A nanobody against an AMP-binding protein from Rhodobacterales

The nanobody covers a surface of this AMP-binding protein where helices lie beside a β-strand. The surface offers a hydrophobic patch, charged side chains along one helix, and a stretch of backbone available for hydrogen bonding.

Target sequence: MAAQALAQDPDALALIDLTGAERRDISYGDLAEMVDGLARYLLTRIQPGDRVGVLLSQSPWCAAAHLAIWKLGAISVPLFKLFKRDALASRAGDAGVSFVLTDPEGAELLGDLAEAVMVDQGSLPG

Starting nanobody: QVQLQESGGGLVQPGGSLRLSCAASGDISNYSDFGWYRQSPGKQRELVATILSNGFSFHVYSVKGRFTISRENAKNAWYLQMNSLKPEDTGVYYCHAYSRRGEDSWGQGTQVTVSS

Modelled complex:
């Protein structure tokens, strides 16, 4: 998906992020770097076939998280911030989730339920 | 290969703050990941935070909201702001860069000690 588009035009618009105060255009090259960077970290934590929870708001990182998990041959398990903590524990347990990708809001909700990495948008590229 | 040099480590009381700096000598335009790792006594080196060339970043859960990575494009430098430091944050902190050619570059490390 992202790799095929990157081969054609890495500067082409892939996503428009409207979640912050300002519009943020994300190219296919940007997305590929996010996917690859996260996948490099995940290689140290997960194995093919592992189930990885995704507790993220709609955002560029949400897209990149699913793609990174899939790139490594793992299974993404969407988790929803509308769930209370007990429901999150039950959903993650039933799905066999071993690791969670989340953001600061999701991290508050998650507490100590699972090992996690917290993603952040940071500054826009110059 | 670029050479990386950390600074800003030291001894600090619990609840205190430190700002780590990584300076890179050489051309970093072909690098995609800029990061900080730490190694506590008796443990393996672990990721703390990574900032990508496009400004997006991720942090390990254990530092949730206390540490912020940032990058200064004009100075070939990136930083780790560490707030609300705890004794378990004690360790040697290494800056890291990853090239698009698949090569890792590491600093020599700076000691951070959080002790009452």
């Amino acid at each position: 998906m992202a790799a095929q588009a990157l081969a054609q035009d890495p500067d082409a618009l892939a996503l428009i992020d409207l979640t912050g105060a300002e519009r943020r255009d994300i190219s296919y090259g940007d997305l590929a770097e996010m996917v690859d960077g996260l996948a490099r970290y995940l290689l140290t934590r997960i194995q093919p076939g592992d189930r990885v929870g995704v507790l993220l708001s709609q955002s560029p990182w949400c897209a990149a998280a699913h793609l990174a998990i899939w790139k490594l041959g793992a299974i993404s398990v969407p988790l929803f911030k509308l769930f209370k903590r007990d429901a999150l524990a039950s959903r993650a347990g039933d799905a066999g989730v071993s690791f969670v990708l989340t953001d600061p809001e999701g991290a508050e909700l998650l507490g100590d339920l699972a090992e996690a990495v917290m993603v952040d948008q940071g500054s826009l590229p110059g | 290969q670029v050479q990386l040099q950390e600074s800003g480590g030291g001894l600090v009381q619990p609840g205190g703050s430190l700002r780590l700096s990584c300076a890179a000598s050489g051309d970093i335009s072909n690098y995609s990941d800029f990061g900080w790792y730490r190694q506590s006594p008796g443990k393996q080196r672990e990721l703390v935070a990574t900032i990508l060339s496009n400004g997006f970043s991720f942090h390990v859960y254990s530092v949730k909201g206390r540490f912020t990575i940032s990058r200064e494009n004009a100075k070939n430098a990136w930083y780790l702001q560490m707030n609300s430091l705890k004794p378990e944050d004690t360790g040697v902190y290494y800056c890291h860069a990853y090239s698009r050619r698949g090569e890792d570059s590491w600093g020599q490390g700076t000691q951070v000690t959080v002790s009452s």

All structures and outcomes here are computed predictions, and none comes from an experiment. Residues are numbered sequentially along each chain, not by an antibody scheme.

At the start, the binder's CDR2 loop lies across the hydrophobic patch and pairs with the backbone of target Met118 and Asp120, while CDR1 and CDR3 meet target Arg40 and Glu33. Each mutant is made from, and compared with, the best binder so far, called the parent sequence.

1. Leu52Thr replaces a CDR2 leucine that rests against target Met34. The mutant comes out behind in the prediction. Threonine still touches Met34 and also reaches target Glu33, but binder Asn54 loses its hydrogen bond to the backbone of target Asp30. The smaller, more polar side chain may cover the methionine less well.

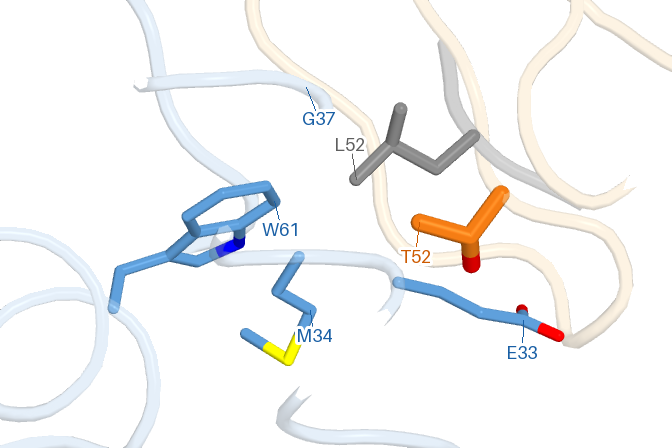
Leu52Thr beside target Glu33 and Met34, with the old side chain in gray, the new one in orange and target residues in blue. The close-ups each come from a single predicted structure, whose polar contacts are dashed; some don't hold up in repeat predictions, and the text doesn't count them.

2. Asp33Ser + Ser57Arg changes a CDR1 aspartate that forms a salt bridge with target Arg40, and a CDR2 serine whose backbone bonds to target Trp61 and Asp120. Predicted binding is greatly reduced. Ser33 finds no lasting partner, and Arg57 only grazes the target. Losing either the charge pair or the backbone bonds could be responsible.

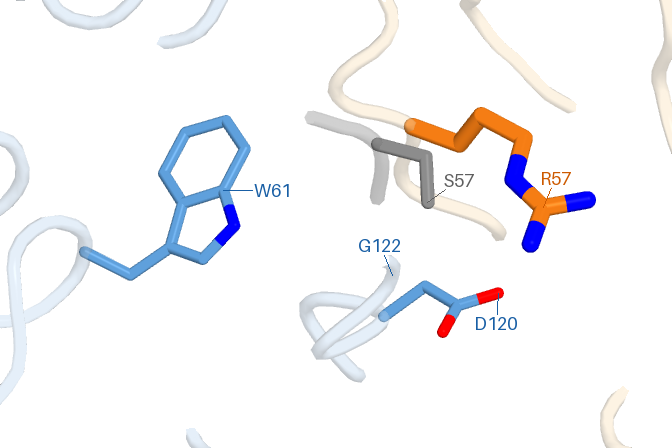
Ser57Arg with target Trp61, Asp120 and Gly122.

3. Ser32Asn + Phe58Ile alters a CDR1 serine hydrogen-bonded to target Arg40, and a CDR2 phenylalanine seated among target Gly37, Leu38, Tyr41, Trp61, Val117 and Val119. This mutant is expected to be a weaker binder. Asn32 lies against target Glu33 instead, and Ile58 reaches only Leu38 and Trp61. An underfilled pocket is a plausible cause, though the lost bond to Arg40 may contribute.

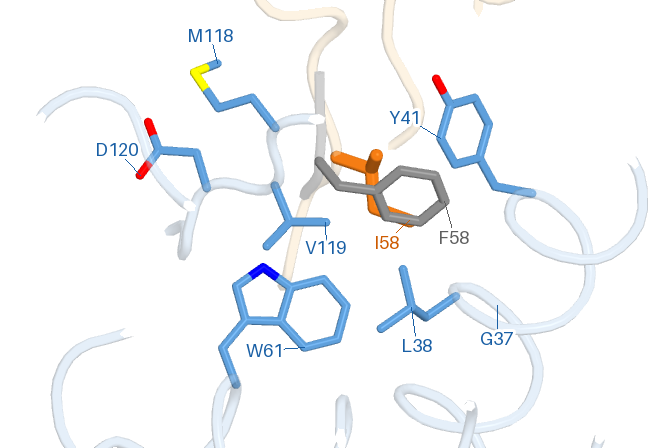
Phe58Ile among target Leu38, Tyr41, Trp61 and Val119.

4. Phe58Trp + Arg100Asn changes the same phenylalanine, along with a CDR3 arginine that pairs with target Glu33. The combination is predicted to stabilize the complex and becomes the parent sequence. Trp58 occupies much the same pocket, Asn100 has no persistent contact, and binder residues 52 to 54 gain contacts with Glu33. The larger ring may fill the pocket better, although it is not tested alone.

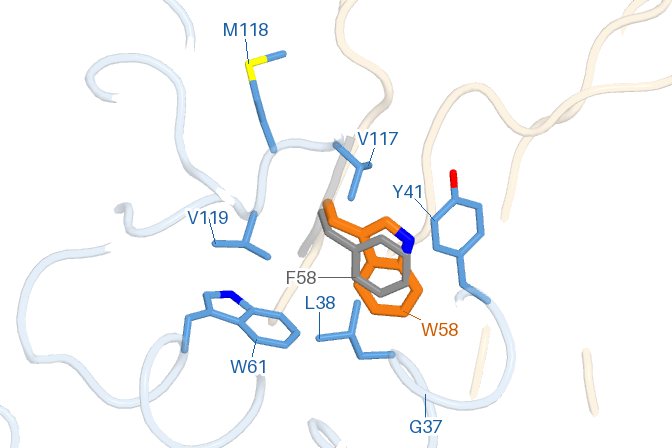
Phe58Trp among target Gly37, Leu38, Tyr41, Trp61 and Val119.

5. Phe56His exchanges a CDR2 ring that now contacts target Ile26, Met34, Trp61 and Leu124. The prediction puts this mutant far behind. Of those partners, histidine keeps only Met34 and Trp61, and binder Asn54 lets go of target Glu33. A smaller, more polar ring probably suits this largely hydrophobic site poorly.

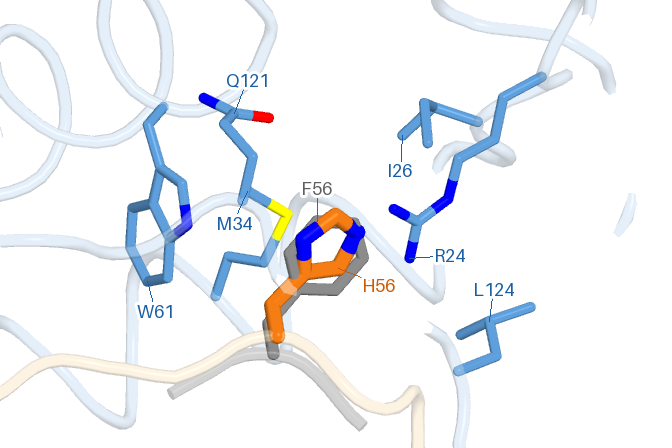
Phe56His with target Ile26, Met34, Trp61 and Leu124.

6. Phe56Tyr + Ser57Asn changes that ring again, together with the adjacent serine, which hydrogen-bonds to target Asp120. Predicted binding is improved, and both mutations are carried forward. Tyr56 stays against target Ile26, Met34 and Trp61 and adds a hydrogen bond to target Asp17, while Asn57 makes only light contact. Tyrosine seems to preserve the packing while offering a hydroxyl to the carboxylate, but the gain cannot be assigned to either mutation alone.

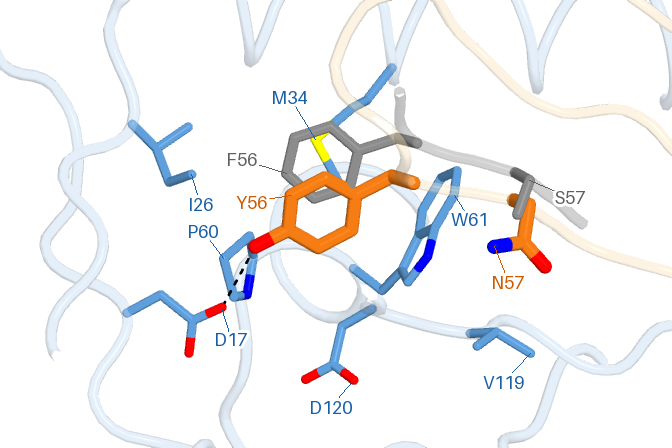
Phe56Tyr + Ser57Asn with target Asp17, Ile26, Met34, Trp61 and Asp120.

7. Asn100Arg returns the original residue to a CDR3 position where asparagine has no regular partner. The mutant comes out ahead in the prediction and is the new parent sequence. The salt bridge to target Glu33 reappears, while binder Ser32 loses its bond to target Arg40, and binder Leu52 and Ser53 give up contacts with Glu33. The charge pair apparently outweighs these losses, which suggests that mutant 4 advances despite losing its arginine.

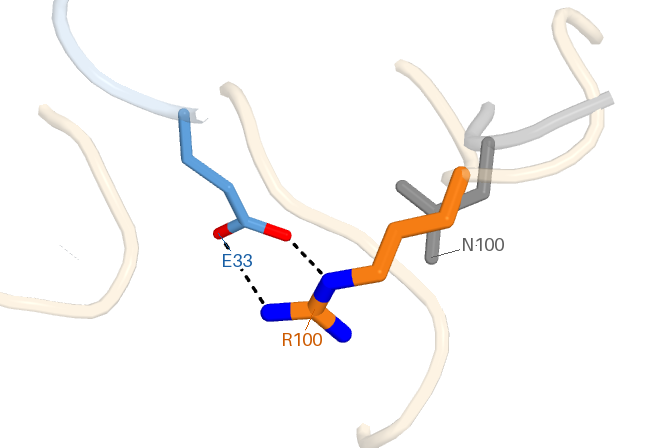
Asn100Arg with target Glu33.

8. Ser32Trp puts a large ring in place of a serine that now only brushes target Glu33 and Arg40. It is predicted to destabilize the complex. Trp32 lies along target Glu33, Asp36 and Gly37, so the contacts alone do not explain the result. One possibility is that covering acidic groups with a mostly nonpolar ring costs more than the packing returns.

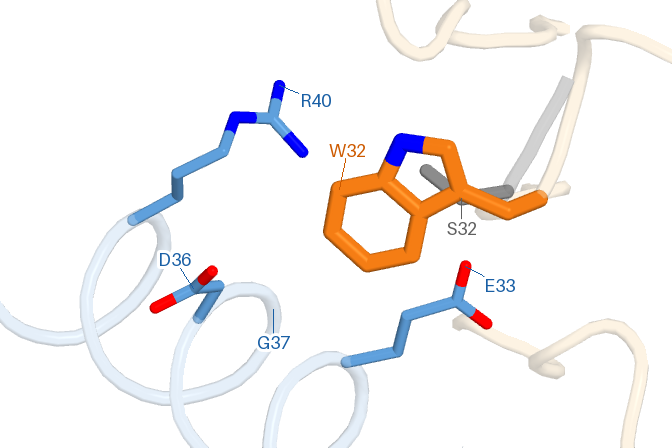
Ser32Trp beside target Glu33, Asp36, Gly37 and Arg40.

9. Tyr98Met replaces a CDR3 tyrosine that lies against target Arg40. A much weaker binder is expected. Methionine still touches Arg40, and binder Ser32 and Arg100 even gain hydrogen bonds to it. The difference may lie in the kind of contact, since an aromatic face can form a cation–π interaction with arginine and a flexible thioether chain cannot.

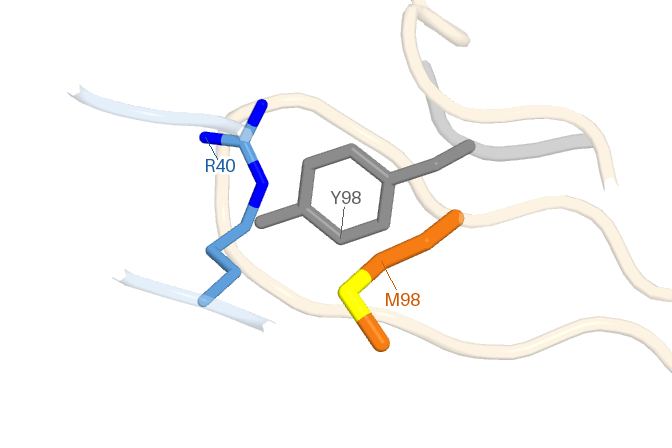
Tyr98Met with target Arg40.

10. Asp33Leu + Tyr56Leu changes the salt-bridge partner of target Arg40, and the tyrosine that bonds to target Asp17 amid Arg24, Ile26, Met34, Trp61 and Gln121. Predicted binding falls sharply. The nanobody cannot be placed reliably, so no new contacts can be described. Leucine supplies neither a charge nor a ring with a hydroxyl, and either absence could matter.

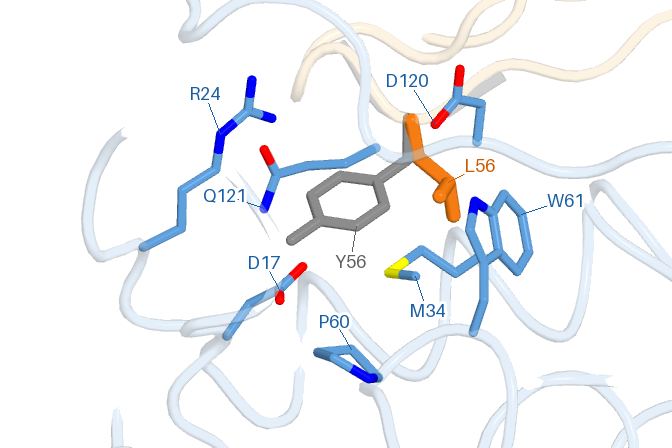
Tyr56Leu laid onto the parent's pose, with target Asp17, Arg24, Met34 and Trp61.

11. Asp33Gln + Tyr56His puts polar residues at the same positions, which face target Arg40 and Asp17 in the parent sequence. The mutant comes out far behind in the prediction. The nanobody shifts, with Gln33 bonding to the backbone of target Leu43 and His56 meeting target Gly73. Polarity alone appears insufficient to hold the original arrangement.

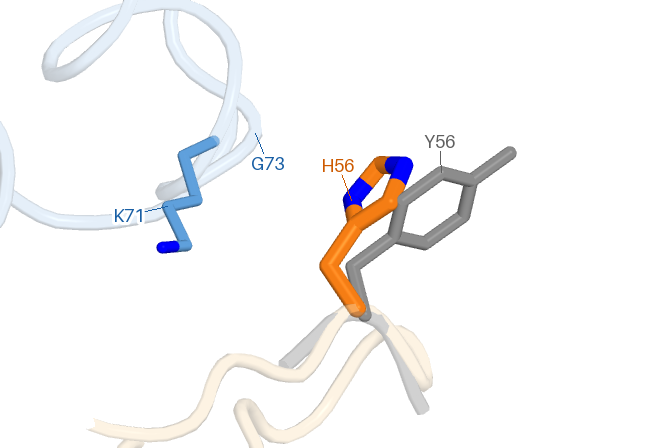
Tyr56His with target Lys71 and Gly73, with the parent laid onto the mutant's pose.

12. Asp33Leu + Tyr56Gln substitutes a hydrophobic residue for the partner of target Arg40, and an amide for the ring beside target Met34 and Trp61. The pair is predicted to destabilize the complex severely. No trustworthy binding geometry emerges. Glutamine can form hydrogen bonds but presumably cannot replace the ring's broad surface, and its effect is entangled with the loss of the charge.

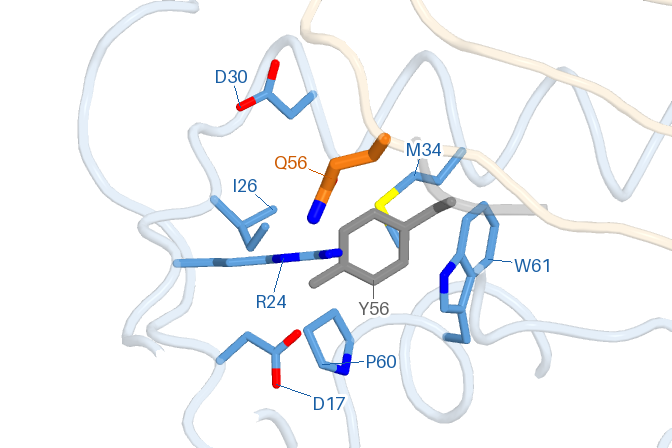
Tyr56Gln with target Asp17, Ile26, Met34 and Trp61.

13. Asp33Asn + Gly55Asn converts the aspartate paired with target Arg40 to its amide, and adds a side chain to a CDR2 glycine that skims target Gln121 and Gly122. This is expected to be a far weaker binder. Its position on the target is uncertain. Asn33 keeps the shape of aspartate without the charge, and Asn55 may strain the CDR2 turn, so either could account for the decline.

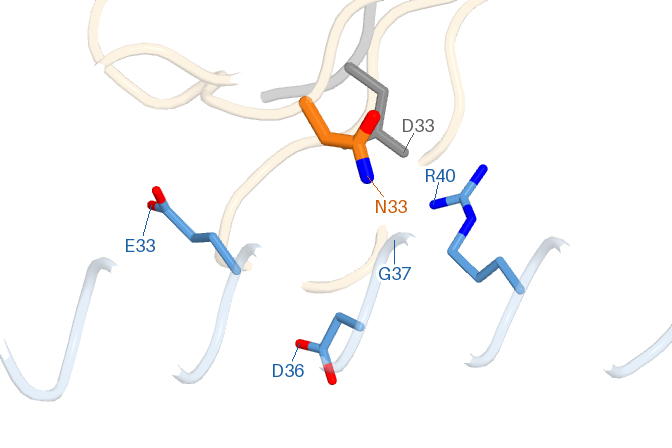
Asp33Asn with target Glu33, Asp36, Gly37 and Arg40.

14. Tyr56Gln + Arg100Lys replaces the tyrosine bonded to target Asp17 and the arginine paired with target Glu33. Predicted binding is much reduced, and no dependable model of the complex results. Because lysine retains the positive charge, the missing ring is the likelier cause, but lysine's shorter reach may also count.

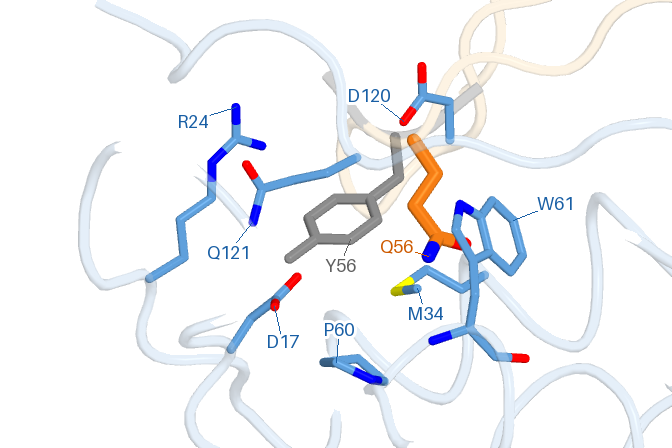
Tyr56Gln laid onto the parent's pose, with target Asp17, Met34, Trp61 and Gln121.

15. Gly55His changes only the glycine lying lightly against target Gln121 and Gly122. The prediction places it far behind the parent sequence. His55 hydrogen-bonds to target Asp30, but the nanobody shifts, separating binder Leu52 from target Met34 and binder Tyr56 from target Trp61. The loop probably needs the small size or backbone freedom of glycine to seat its neighbors.

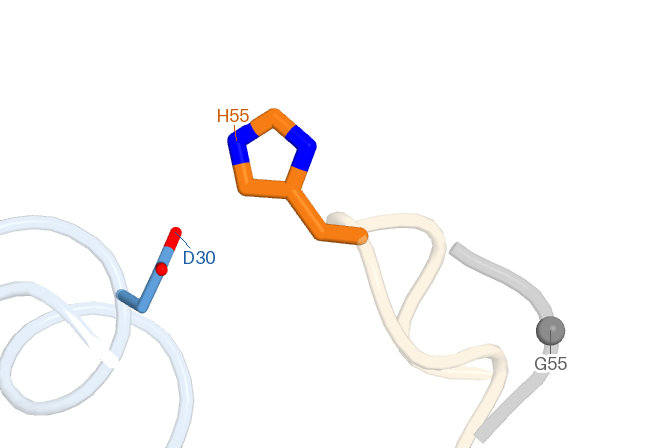
Gly55His with target Asp30, with the parent laid onto the mutant's pose.

16. Asp33Ser, now on its own, replaces the aspartate that forms the salt bridge with target Arg40. The mutation is predicted to destabilize the complex greatly. Serine still hydrogen-bonds to Arg40, and little else changes. A neutral bond thus seems a poor substitute for the charge pair, in keeping with every other mutant at this position.

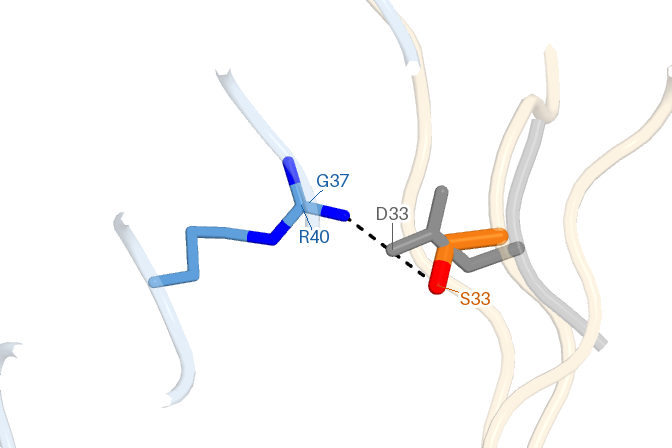
Asp33Ser with target Gly37 and Arg40.

The best design overall is mutant 7, which differs from the start by Phe56Tyr + Ser57Asn + Phe58Trp. It is expected to be a much stronger binder than the starting nanobody, and its interface is modelled with confidence.

Final sequence: QVQLQESGGGLVQPGGSLRLSCAASGDISNYSDFGWYRQSPGKQRELVATILSNGYNWHVYSVKGRFTISRENAKNAWYLQMNSLKPEDTGVYYCHAYSRRGEDSWGQGTQVTVSS

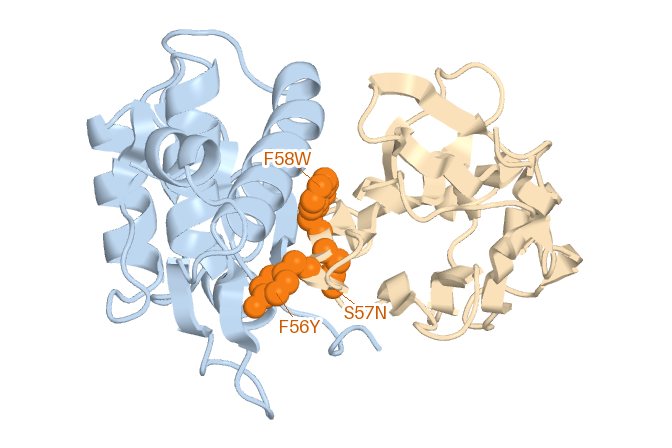
The whole final complex, with the target in pale blue, the binder in pale orange and the side chains that differ from the start as orange spheres.

Against this target, the predictions favor large aromatic side chains in CDR2. Binder Trp58 occupies the pocket around target Leu38, Tyr41 and Trp61, while binder Tyr56 covers target Ile26 and Met34 and bonds to target Asp17. Leucine is preferred to threonine at binder position 52. The backbones of binder Asn57 and His59 pair with target Asp120 and Met118, and framework Tyr61, never varied here, extends the interface to target Ala107 and Gly111.

Along the charged helix, the predictions favor complementary partners: a carboxylate at binder position 33 and an aromatic ring at 98 for target Arg40, and an arginine at 100 for target Glu33. They argue against neutralizing binder Asp33, putting smaller residues at 56 or 58, or adding bulk at 32 or 55. Extra contacts alone do not reliably improve predicted binding, which seems to depend more on matching the charge and shape of each site.